User: What surface does this minibinder cover on its target, a type II toxin-antitoxin system death-on-curing family toxin from an Acidobacteriota bacterium?

The target sequence: MAEFSYVTVAEAMEMHRLLIDEFGGMHGLRDRGLLEAAIYRPQNGYYDDLIHEAAALMESMAKNHAFLDGNKRISFAVTDTFLRLNGQYLEVEPLTAHQFITNAIGKREFRVRQIREWLSGIAQPVRE

The starting binder, 86 residues long: MDLGRLMVFFLLYLLKEAPKIGLSFFDFIFGGNLSEEKRKKVYEAFKEYVKKNGYDEEKFKAFVKLMSRKSKKTSKEIEEEVKEVL

The predicted pose of the binder on its target:
């Protein structure tokens, strides 16, 4: 329906490499196919709008475990980048975002619907 | 190269430069605006990029767009700030 700009597999890999360089953990992919699945999921035509696609991206990036480490952090980073490419940004503090993900995963509530609701509450349009 | 690819290119460049200029991954990824002081540090990093790689108008426009999305300022206001540093 709408044509959005997407983060590429190569861009996500480089972003993850830089994230691990700064915060520590093990570099590398466990499974490239799982990364590709996550990156392409929002592009499959199933989702209603930008935030819905962002929620699908975030869920898969975090839960597919494509990387050895940093899957929660890269899920945020890629989702934020995707939204900024498309005129939105996330108004949220890093600690608050970390707490949302950790709590939602622990309660088994880190699903597209719940992520979509959360993102809708913190996404803001970029000033032009 | 399209604007989106150039914007991500500069985001990745800045993430790599962040420790060197006293910023972090989180300054660029999570929402919120960069303060004037932090924006000037980022502009100095862009100035160094231009010194090493030459000026390119399409890259300048992508950088300005990226930075306006990290502030409450318009692209025109950011453009003026960057030009003052260059």
């Amino acid at each position: 329906m709408a044509e959005f700009s997407y983060v590429t597999v190569a861009e996500a890999m480089e972003m993850h490499r830089l994230l691990i360089d700064e915060f520590g953990g093990m570099h590398g992919l466990r499974d490239r196919g799982l990364l590709e699945a996550a990156i392409y999921r929002p592009q499959n035509g199933y989702y209603d709008d930008l935030i819905h696609e962002a929620a699908a991206l975030m869920e898969s990036m975090a839960k597919n475990h494509a990387f050895l480490d940093g899957n929660k952090r890269i899920s945020f980073a890629v989702t934020d980048t995707f939204l900024r490419l498309n005129g939105q940004y996330l108004e949220v503090e890093p600690l608050t975002a970390h707490q949302f993900i950790t709590n939602a995963i622990g309660k088994r509530e880190f699903r597209v619907r719940q992520i979509r609701e959360w993102l809708s509450g913190i996404a803001q349009p970029v000033r032009e | 190269m399209d604007l989106g690819r150039l914007m991500v290119f500069f985001l990745l460049y800045l993430l790599k430069e962040a420790p060197k200029i006293g910023l972090s991954f989180f300054d660029f990824i999570f929402g919120g605006n960069l303060s004037e002081e932090k924006r000037k540090k980022v502009y100095e990093a862009f100035k160094e990029y231009v010194k090493k790689n030459g000026y390119d108008e399409e890259k300048f426009k992508a950088f300005v767009k990226l930075m306006s999305r990290k502030s409450k300022k318009t692209s025109k206001e950011i453009e003026e700030e960057v030009k003052e540093v260059l």

Advisor: It covers a largely helical face of the toxin. The binder's first helix lies along the target's Glu11 to Leu18, the following loop spreads over Phe23, Phe76, Ala77 and Pro94, and its third helix meets Arg84 near the target's C-terminal tail. All structures and binding effects here are computed, and none is measured.

Each step is compared with the template, the best design so far. Replaced residues belong to the binder, and the partners they touch belong to the target.

User: Arg5 forms a salt bridge with Glu11, hydrogen-bonds to Tyr6's backbone and touches Thr8. Arg69 bonds to the Arg84 and Leu85 backbone, and Lys70 rests against Arg84. Do Arg5→Trp, Arg69→Leu and Lys70→Glu make a better binder?

Advisor: No, a much poorer one is predicted, with no reliable placement on the target. Both arginines' side-chain bonds are probably forfeited, though no single replacement can be blamed.

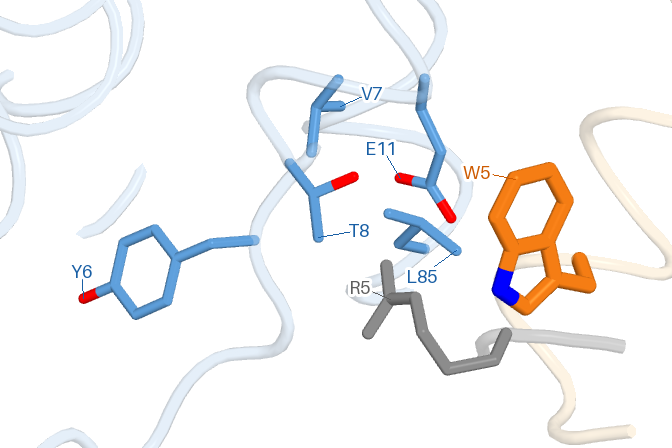
Arg5→Trp near Tyr6, Thr8 and Glu11, with the old side chain gray, the new one orange and target residues blue. These views use one predicted model apiece and draw its polar contacts as dashes; the text follows the consensus of the predictions, so the two can differ.

User: Loop residue Phe25 touches Met15, Leu19, Phe23 and Ala77, while Phe30 touches Phe76, Pro94 and Ala97. Should Arg5→Glu, Phe25→Leu, Phe30→Tyr and Arg69→Glu leave binding intact?

Advisor: They change predicted binding greatly for the worse, and no dependable complex emerges. One plausible contributor is Glu5, which would face the like-charged Glu11.

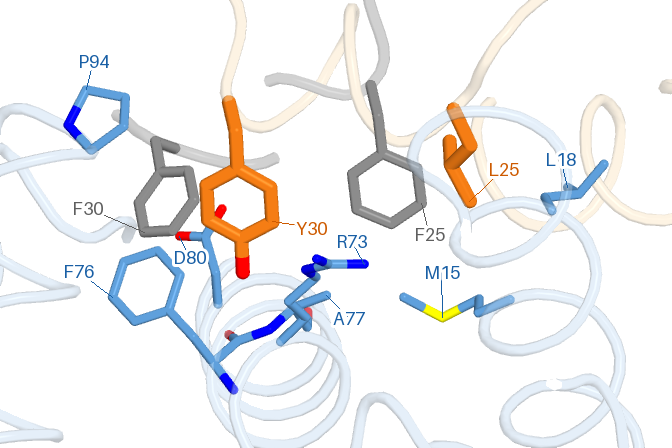
Phe30→Tyr and Phe25→Leu among Met15, Phe76, Ala77 and Pro94.

User: Val8, in the first helix, sits against Glu11 and Leu85, and Lys72's backbone bonds to Arg127. Describe the effect of Val8→Phe, Phe30→Met, Arg69→Asp and Lys72→Trp.

Advisor: Predicted affinity falls sharply, and the binder's position becomes uncertain. A ring may crowd Val8's space, but no contacts are available to confirm that.

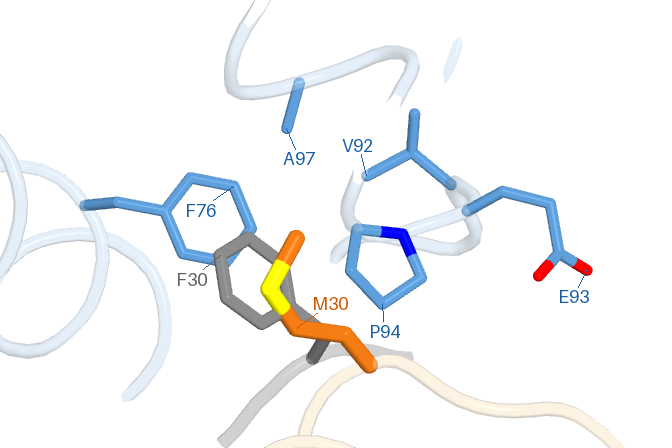
Phe30→Met beside Phe76, Pro94 and Ala97.

User: Leu12, on the same helix, lies against Glu14, Met15 and Leu18. Is the version with Leu12→Arg, Phe30→Tyr and Lys72→Glu better?

Advisor: No, it is predicted to be far poorer, without a trustworthy fit. Adding a charge and a hydroxyl to largely greasy contacts could be costly.

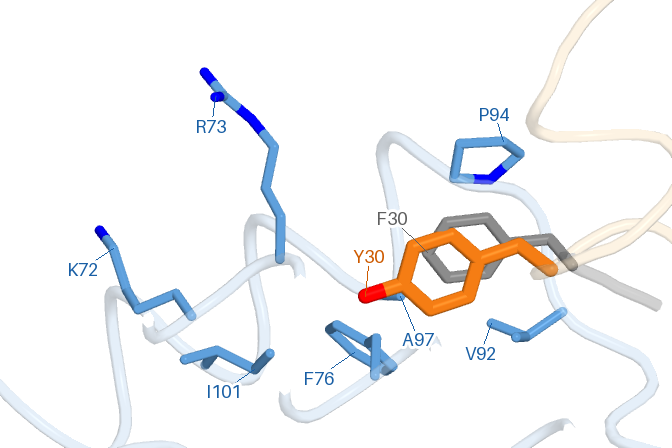
Phe30→Tyr, overlaid on the template's pose, near Phe76, Val92 and Pro94.

User: Lys16 touches Leu18, while Phe9 has no regular partner. Should I expect a change from Val8→Leu, Phe9→Lys, Lys16→Glu and Lys70→Phe?

Advisor: Yes, a large predicted change for the worse. Leu8 keeps valine's partners, Lys9 finds none, and Phe70 only grazes Arg84. Glu16 still touches Leu18 but brings negative charge near Glu14, so repulsion may contribute.

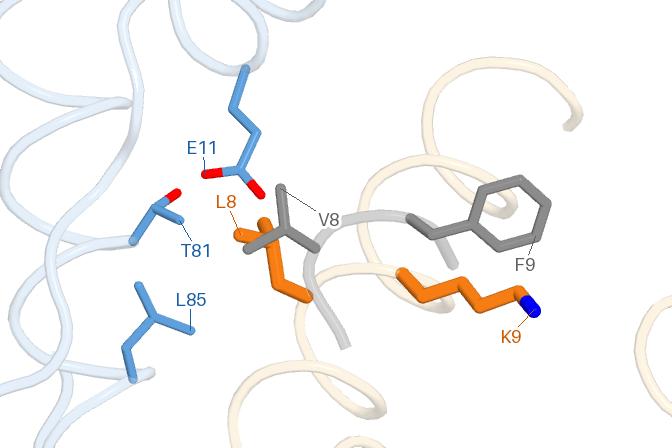
Val8→Leu and Phe9→Lys with Glu11, Thr81 and Leu85.

User: In the loop, Phe28 brushes Asp80 and Arg84, as does Gly31, which also skims Tyr89, Leu90 and Val92. What do Leu12→Ala, Phe28→Arg and Gly31→Ala do to affinity?

Advisor: Predicted affinity drops steeply, and no convincing arrangement is found. Alanine probably covers too little of Leu12's patch, and Gly31 may have no room for a side chain.

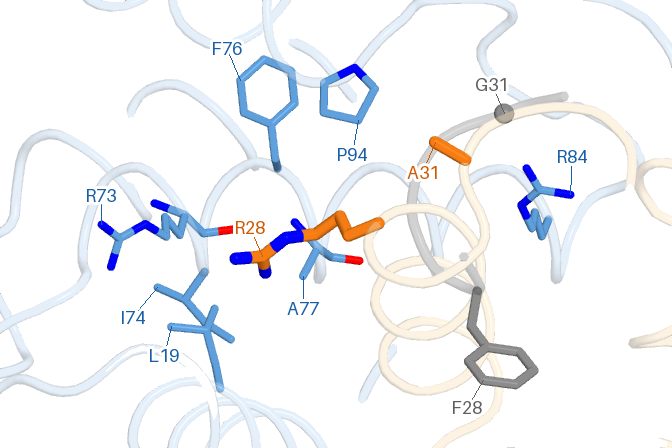
Phe28→Arg and Gly31→Ala, overlaid on the template's pose, with Phe76, Ala77 and Arg84.

User: Arg5 engages Tyr6, Thr8 and Glu11. Does Arg5→Lys alone give a better binder?

Advisor: No, the prediction is much poorer, with no reliable docking. Since lysine keeps the charge, charge alone seems insufficient. Arginine's branched tip can probably bond to Glu11 and the Tyr6 backbone together, which lysine's single amine would struggle to match.

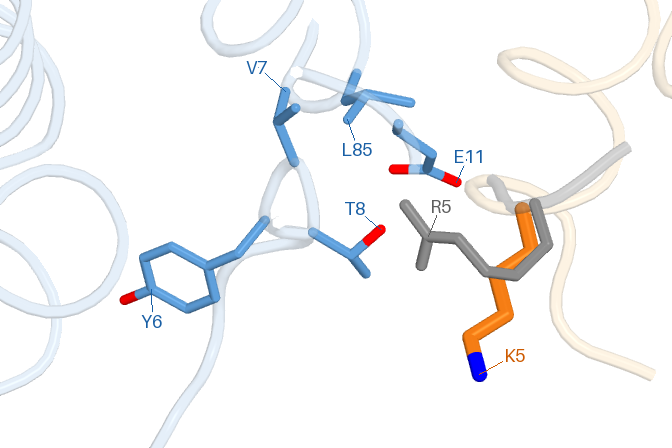
Arg5→Lys beside Tyr6, Thr8 and Glu11.

User: The first helix's Leu11 touches Thr81, and the loop's Phe26 touches Phe23 and Pro94. Do Leu11→Ala, Phe26→Met and Gly31→Leu leave binding intact?

Advisor: No, modelled binding becomes far worse and the placement uncertain. Lost hydrophobic contact or crowding at position 31 could each be responsible.

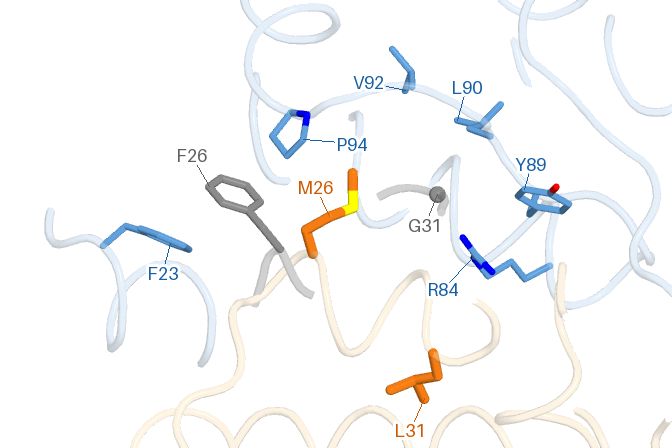
Phe26→Met and Gly31→Leu, overlaid on the template's pose, near Phe23, Leu90 and Pro94.

User: Arg69, in the third helix, bonds to Arg84 and Leu85 and leans on Val126. Describe the effect of Arg69→Gln.

Advisor: Predicted affinity rises, and this becomes the template. Gln69 gives up the Leu85 bond but keeps the Arg84 bonds and the Val126 contact. It probably helps by retaining hydrogen bonding without a positive charge beside Arg84. Earlier steps also removed that charge, but alongside other replacements.

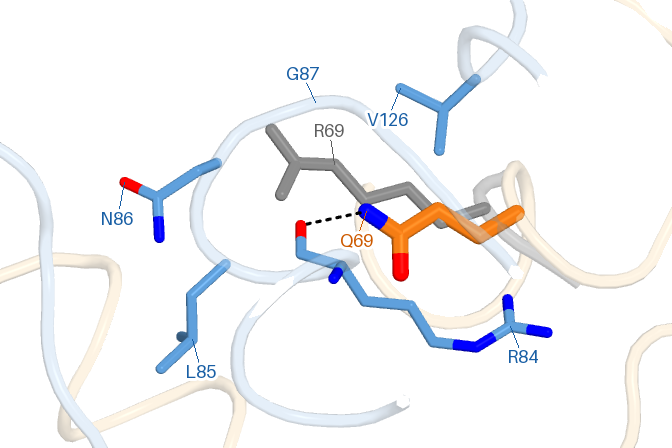
Arg69→Gln near Arg84, Leu85 and Val126.

User: Val8, Leu11 and Phe25 keep their packing roles, and Lys70 remains near the like-charged Arg84. Are Val8→Lys, Leu11→Met, Phe25→Met and Lys70→Glu an improvement?

Advisor: No, a far poorer binder is predicted, lacking a credible fit. Any attraction between Glu70 and Arg84 may be outweighed by disturbing three hydrophobic positions.

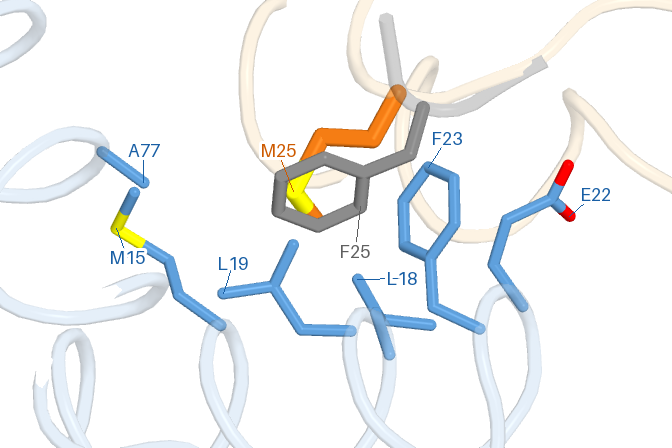
Phe25→Met among Met15, Leu19, Phe23 and Ala77.

User: Gly31 now bonds backbone to backbone with Leu90. Met7 has no consistent partner, Phe28 skims Asp80 and Arg84, and Lys72 grazes Arg127. Should Met7→Arg, Phe28→Tyr, Gly31→Phe and Lys72→Glu change binding?

Advisor: Yes, greatly for the worse in the prediction, which settles on no dependable complex. A ring at position 31 might push the loop away from Leu90, though that is not isolated.

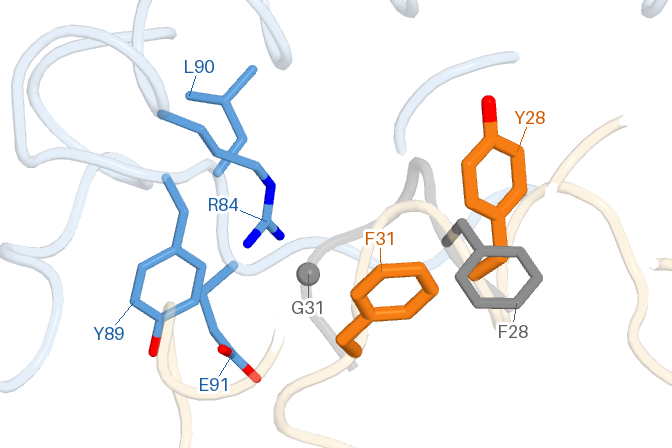
Gly31→Phe and Phe28→Tyr, overlaid on the template's pose, near Arg84, Tyr89 and Leu90.

User: Leu15, in the first helix, lightly touches Met15 and Leu18, Phe28 is still marginal, and Gln69 bonds to Arg84. What follows from Leu15→Ile, Phe28→Leu and Gln69→Ser?

Advisor: Predicted affinity rises, and all three enter the template. Ile15 settles against Leu18, Leu28 has no lasting contact, and Ser69 bonds to and rests on Arg84. The binder's Met7 also reaches Arg84 and Leu85. A shorter residue at 69 may allow a closer approach, but the credit cannot be divided.

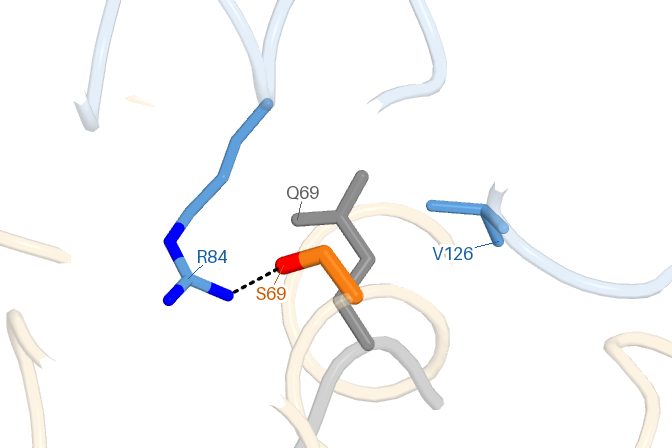
Gln69→Ser with Arg84 and Val126.

User: With Ser69 bonded to Arg84, does Ser69→Arg make a better binder?

Advisor: No, a much poorer one is predicted. Arg69 bonds to Arg84's backbone and reaches Val126, but the binder's Met7 and Gly31 lose contacts with Arg84. This single replacement supports the inference that a long, positive side chain suits that neighborhood poorly.

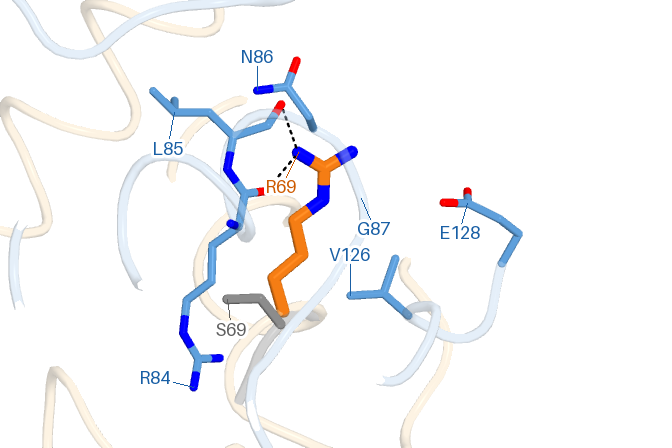
Ser69→Arg near Arg84, Leu85 and Val126.

User: Phe30 touches Phe76, Glu93, Pro94 and Ala97. Ser69 bonds to Arg84, Lys72 bonds to Arg127, and Thr74 touches Glu128. Will binding stay intact with Phe30→Ala, Ser69→Trp, Lys72→Trp and Thr74→Trp?

Advisor: It is expected to worsen. Ala30 reaches only Pro94, Trp69 merely brushes Arg127, and the other tryptophans find no stable partners. The added bulk apparently fails to make up for lost packing and bonds to Arg84.

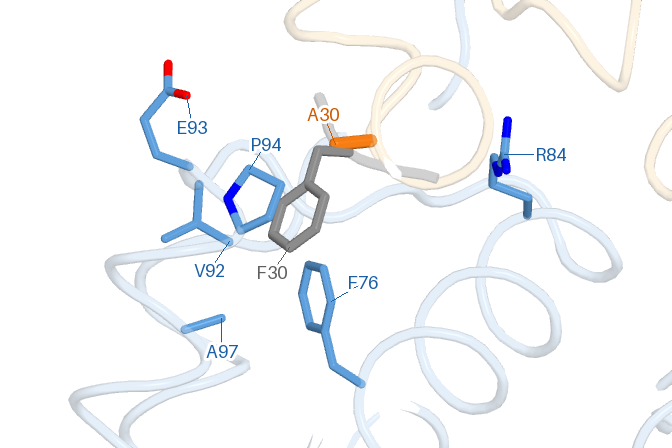
Phe30→Ala beside Phe76, Pro94 and Ala97.

User: The loop's Ile29 lies against Phe76, Ala77 and Asp80, with its backbone bonded to Arg84. Describe the effect of Val8→Ile, Ile29→Gln and Thr74→Val.

Advisor: Predicted affinity falls. Ile8 adds Thr81, Val74 keeps Glu128, and Gln29 makes hydrogen bonds to Ala77, Asp80 and Thr81. However, Gln29 loses Phe76, and Gly31's bond to Leu90 disappears. The new bonds may not repay the cost of removing an amide from water.

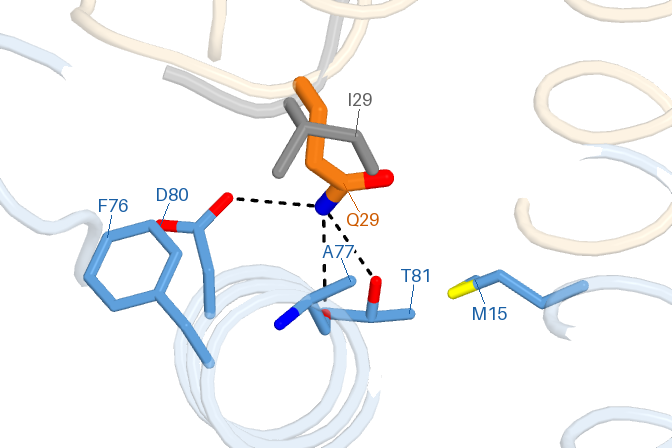
Ile29→Gln among Phe76, Ala77, Asp80 and Thr81.

User: Phe25 currently contacts Leu19, Glu22, Phe23 and Ala77. Is Phe25→Leu alone better?

Advisor: No, it is predicted to be poorer. Leu25 keeps the first three partners but loses Ala77. The binder's Phe30 picks up Leu19 and Phe23, while Ile29 loses Phe76 and Asp80. The larger ring probably fills this site and holds the loop in position.

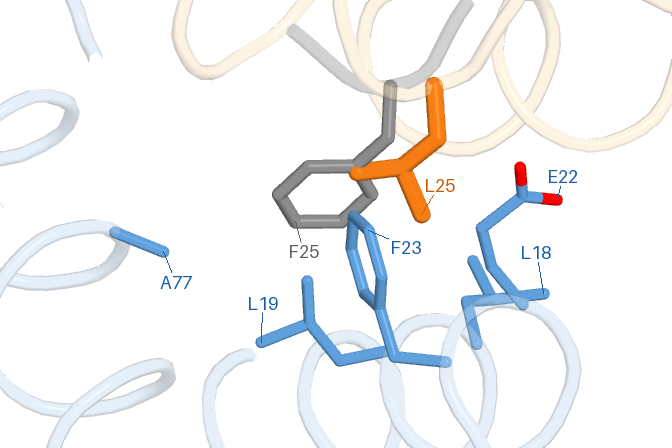
Phe25→Leu with Leu19, Glu22, Phe23 and Ala77.

User: Leu12 still covers Glu14, Met15 and Leu18, Phe26 spans Phe23 and Pro94, and Phe30 lies by Phe76. Should Leu12→Glu, Phe26→Ser and Phe30→Tyr change binding?

Advisor: Yes, much for the worse by prediction. Glu12 retains only Met15, Ser26 hardly reaches the target, and Tyr30 trades Glu93 and Ala97 for Val92. Together they probably make these hydrophobic contacts too polar.

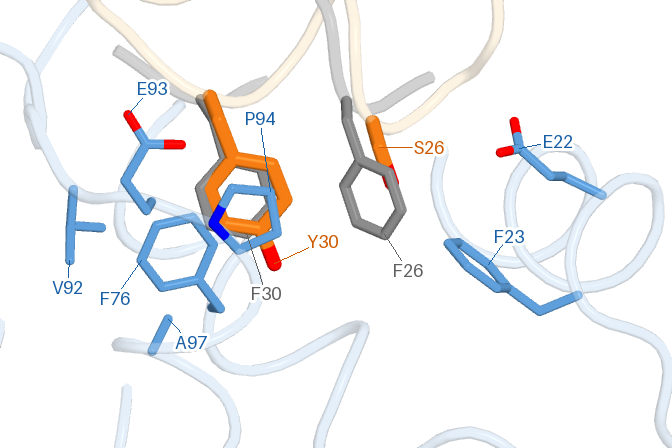
Phe30→Tyr and Phe26→Ser near Phe23, Phe76 and Pro94.

User: Arg5 holds its salt bridge, Leu12 its patch, and Ile15 its contact with Leu18. How does affinity respond to Arg5→Ala, Leu12→Ile and Ile15→Leu?

Advisor: Predicted affinity falls a long way. Ala5 scarcely touches Glu11 and Ile12 loses Leu18, while Leu15 keeps it. Given the earlier lysine result, losing Arg5 is the likeliest cause.

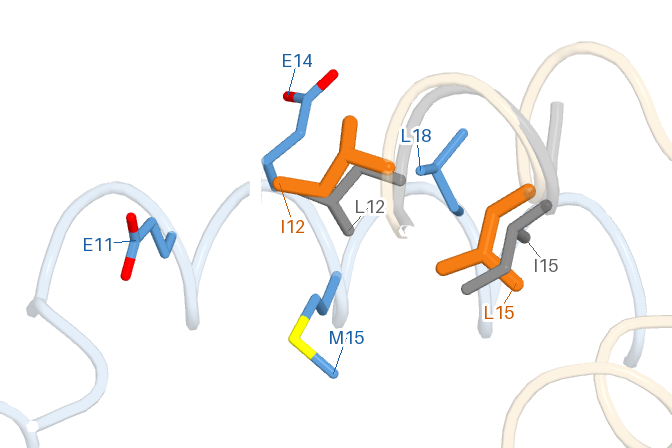
Leu12→Ile and Ile15→Leu along Glu14, Met15 and Leu18.

User: Ser68, in the third helix, grazes Val126. Ile15 touches Leu18, Phe30 covers Phe76 and Pro94, and Ser69 bonds to Arg84. Do Ile15→Leu, Phe30→Leu, Ser68→Arg and Ser69→Thr make a better binder?

Advisor: Yes, it is the better binder by prediction, and all four carry forward. Leu15 touches Met15. Leu30 keeps Phe76 and Pro94, adds Asp80, Leu90 and Val92, and bonds to Asp80 through its backbone. Arg68 forms a salt bridge with Glu128, and Thr69 keeps the Arg84 bonds while reaching Val126. Improved packing and charge pairing may both contribute.

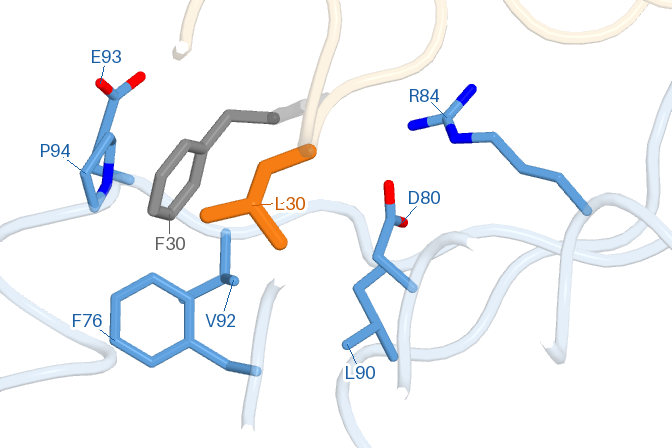
Phe30→Leu among Phe76, Asp80, Leu90, Val92 and Pro94.

User: Which design is best overall?

Advisor: That last one, which has a confidently modelled interface and is predicted to bind far better than the start. Its net replacements are Phe28→Leu, Phe30→Leu, Ser68→Arg and Arg69→Thr.

Its sequence: MDLGRLMVFFLLYLLKEAPKIGLSFFDLILGGNLSEEKRKKVYEAFKEYVKKNGYDEEKFKAFVKLMRTKSKKTSKEIEEEVKEVL

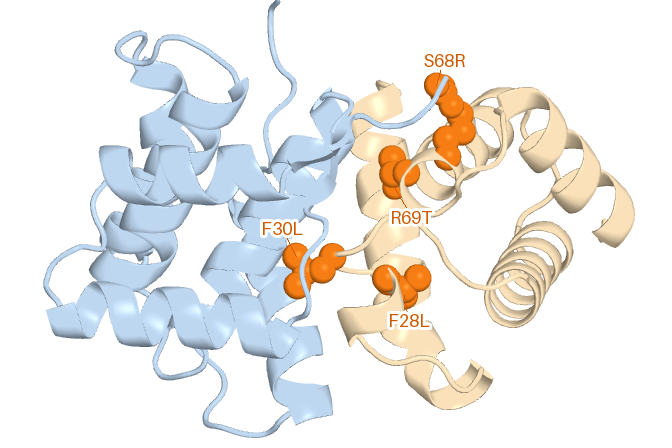
The final complex, with the target pale blue, the binder pale orange and side chains differing from the start as orange spheres.

User: What does this target want from a binder?

Advisor: The clearest predictions, from single replacements, favor arginine at binder position 5 for the target's Glu11 and Tyr6, phenylalanine at 25 between Phe23 and Ala77, and a neutral hydrogen-bonding residue at 69 beside Arg84. Serine and threonine there both appear in improved combinations.

With less certainty, they favor hydrophobic side chains at binder positions 7, 8, 11, 12 and 15 along the first helix, and Phe26, Ile29 and Leu30 over the patch around the target's Phe76 and Pro94. The binder's Gly31 leaves room for backbone pairing with Leu90, and its Arg68 complements Glu128.

The predictions disfavor lysine at 5, leucine at 25 and arginine at 69. Combined replacements also suggest avoiding polar groups at 12, 26, 29 and 30, any side chain at 31, and tryptophans facing the target's tail.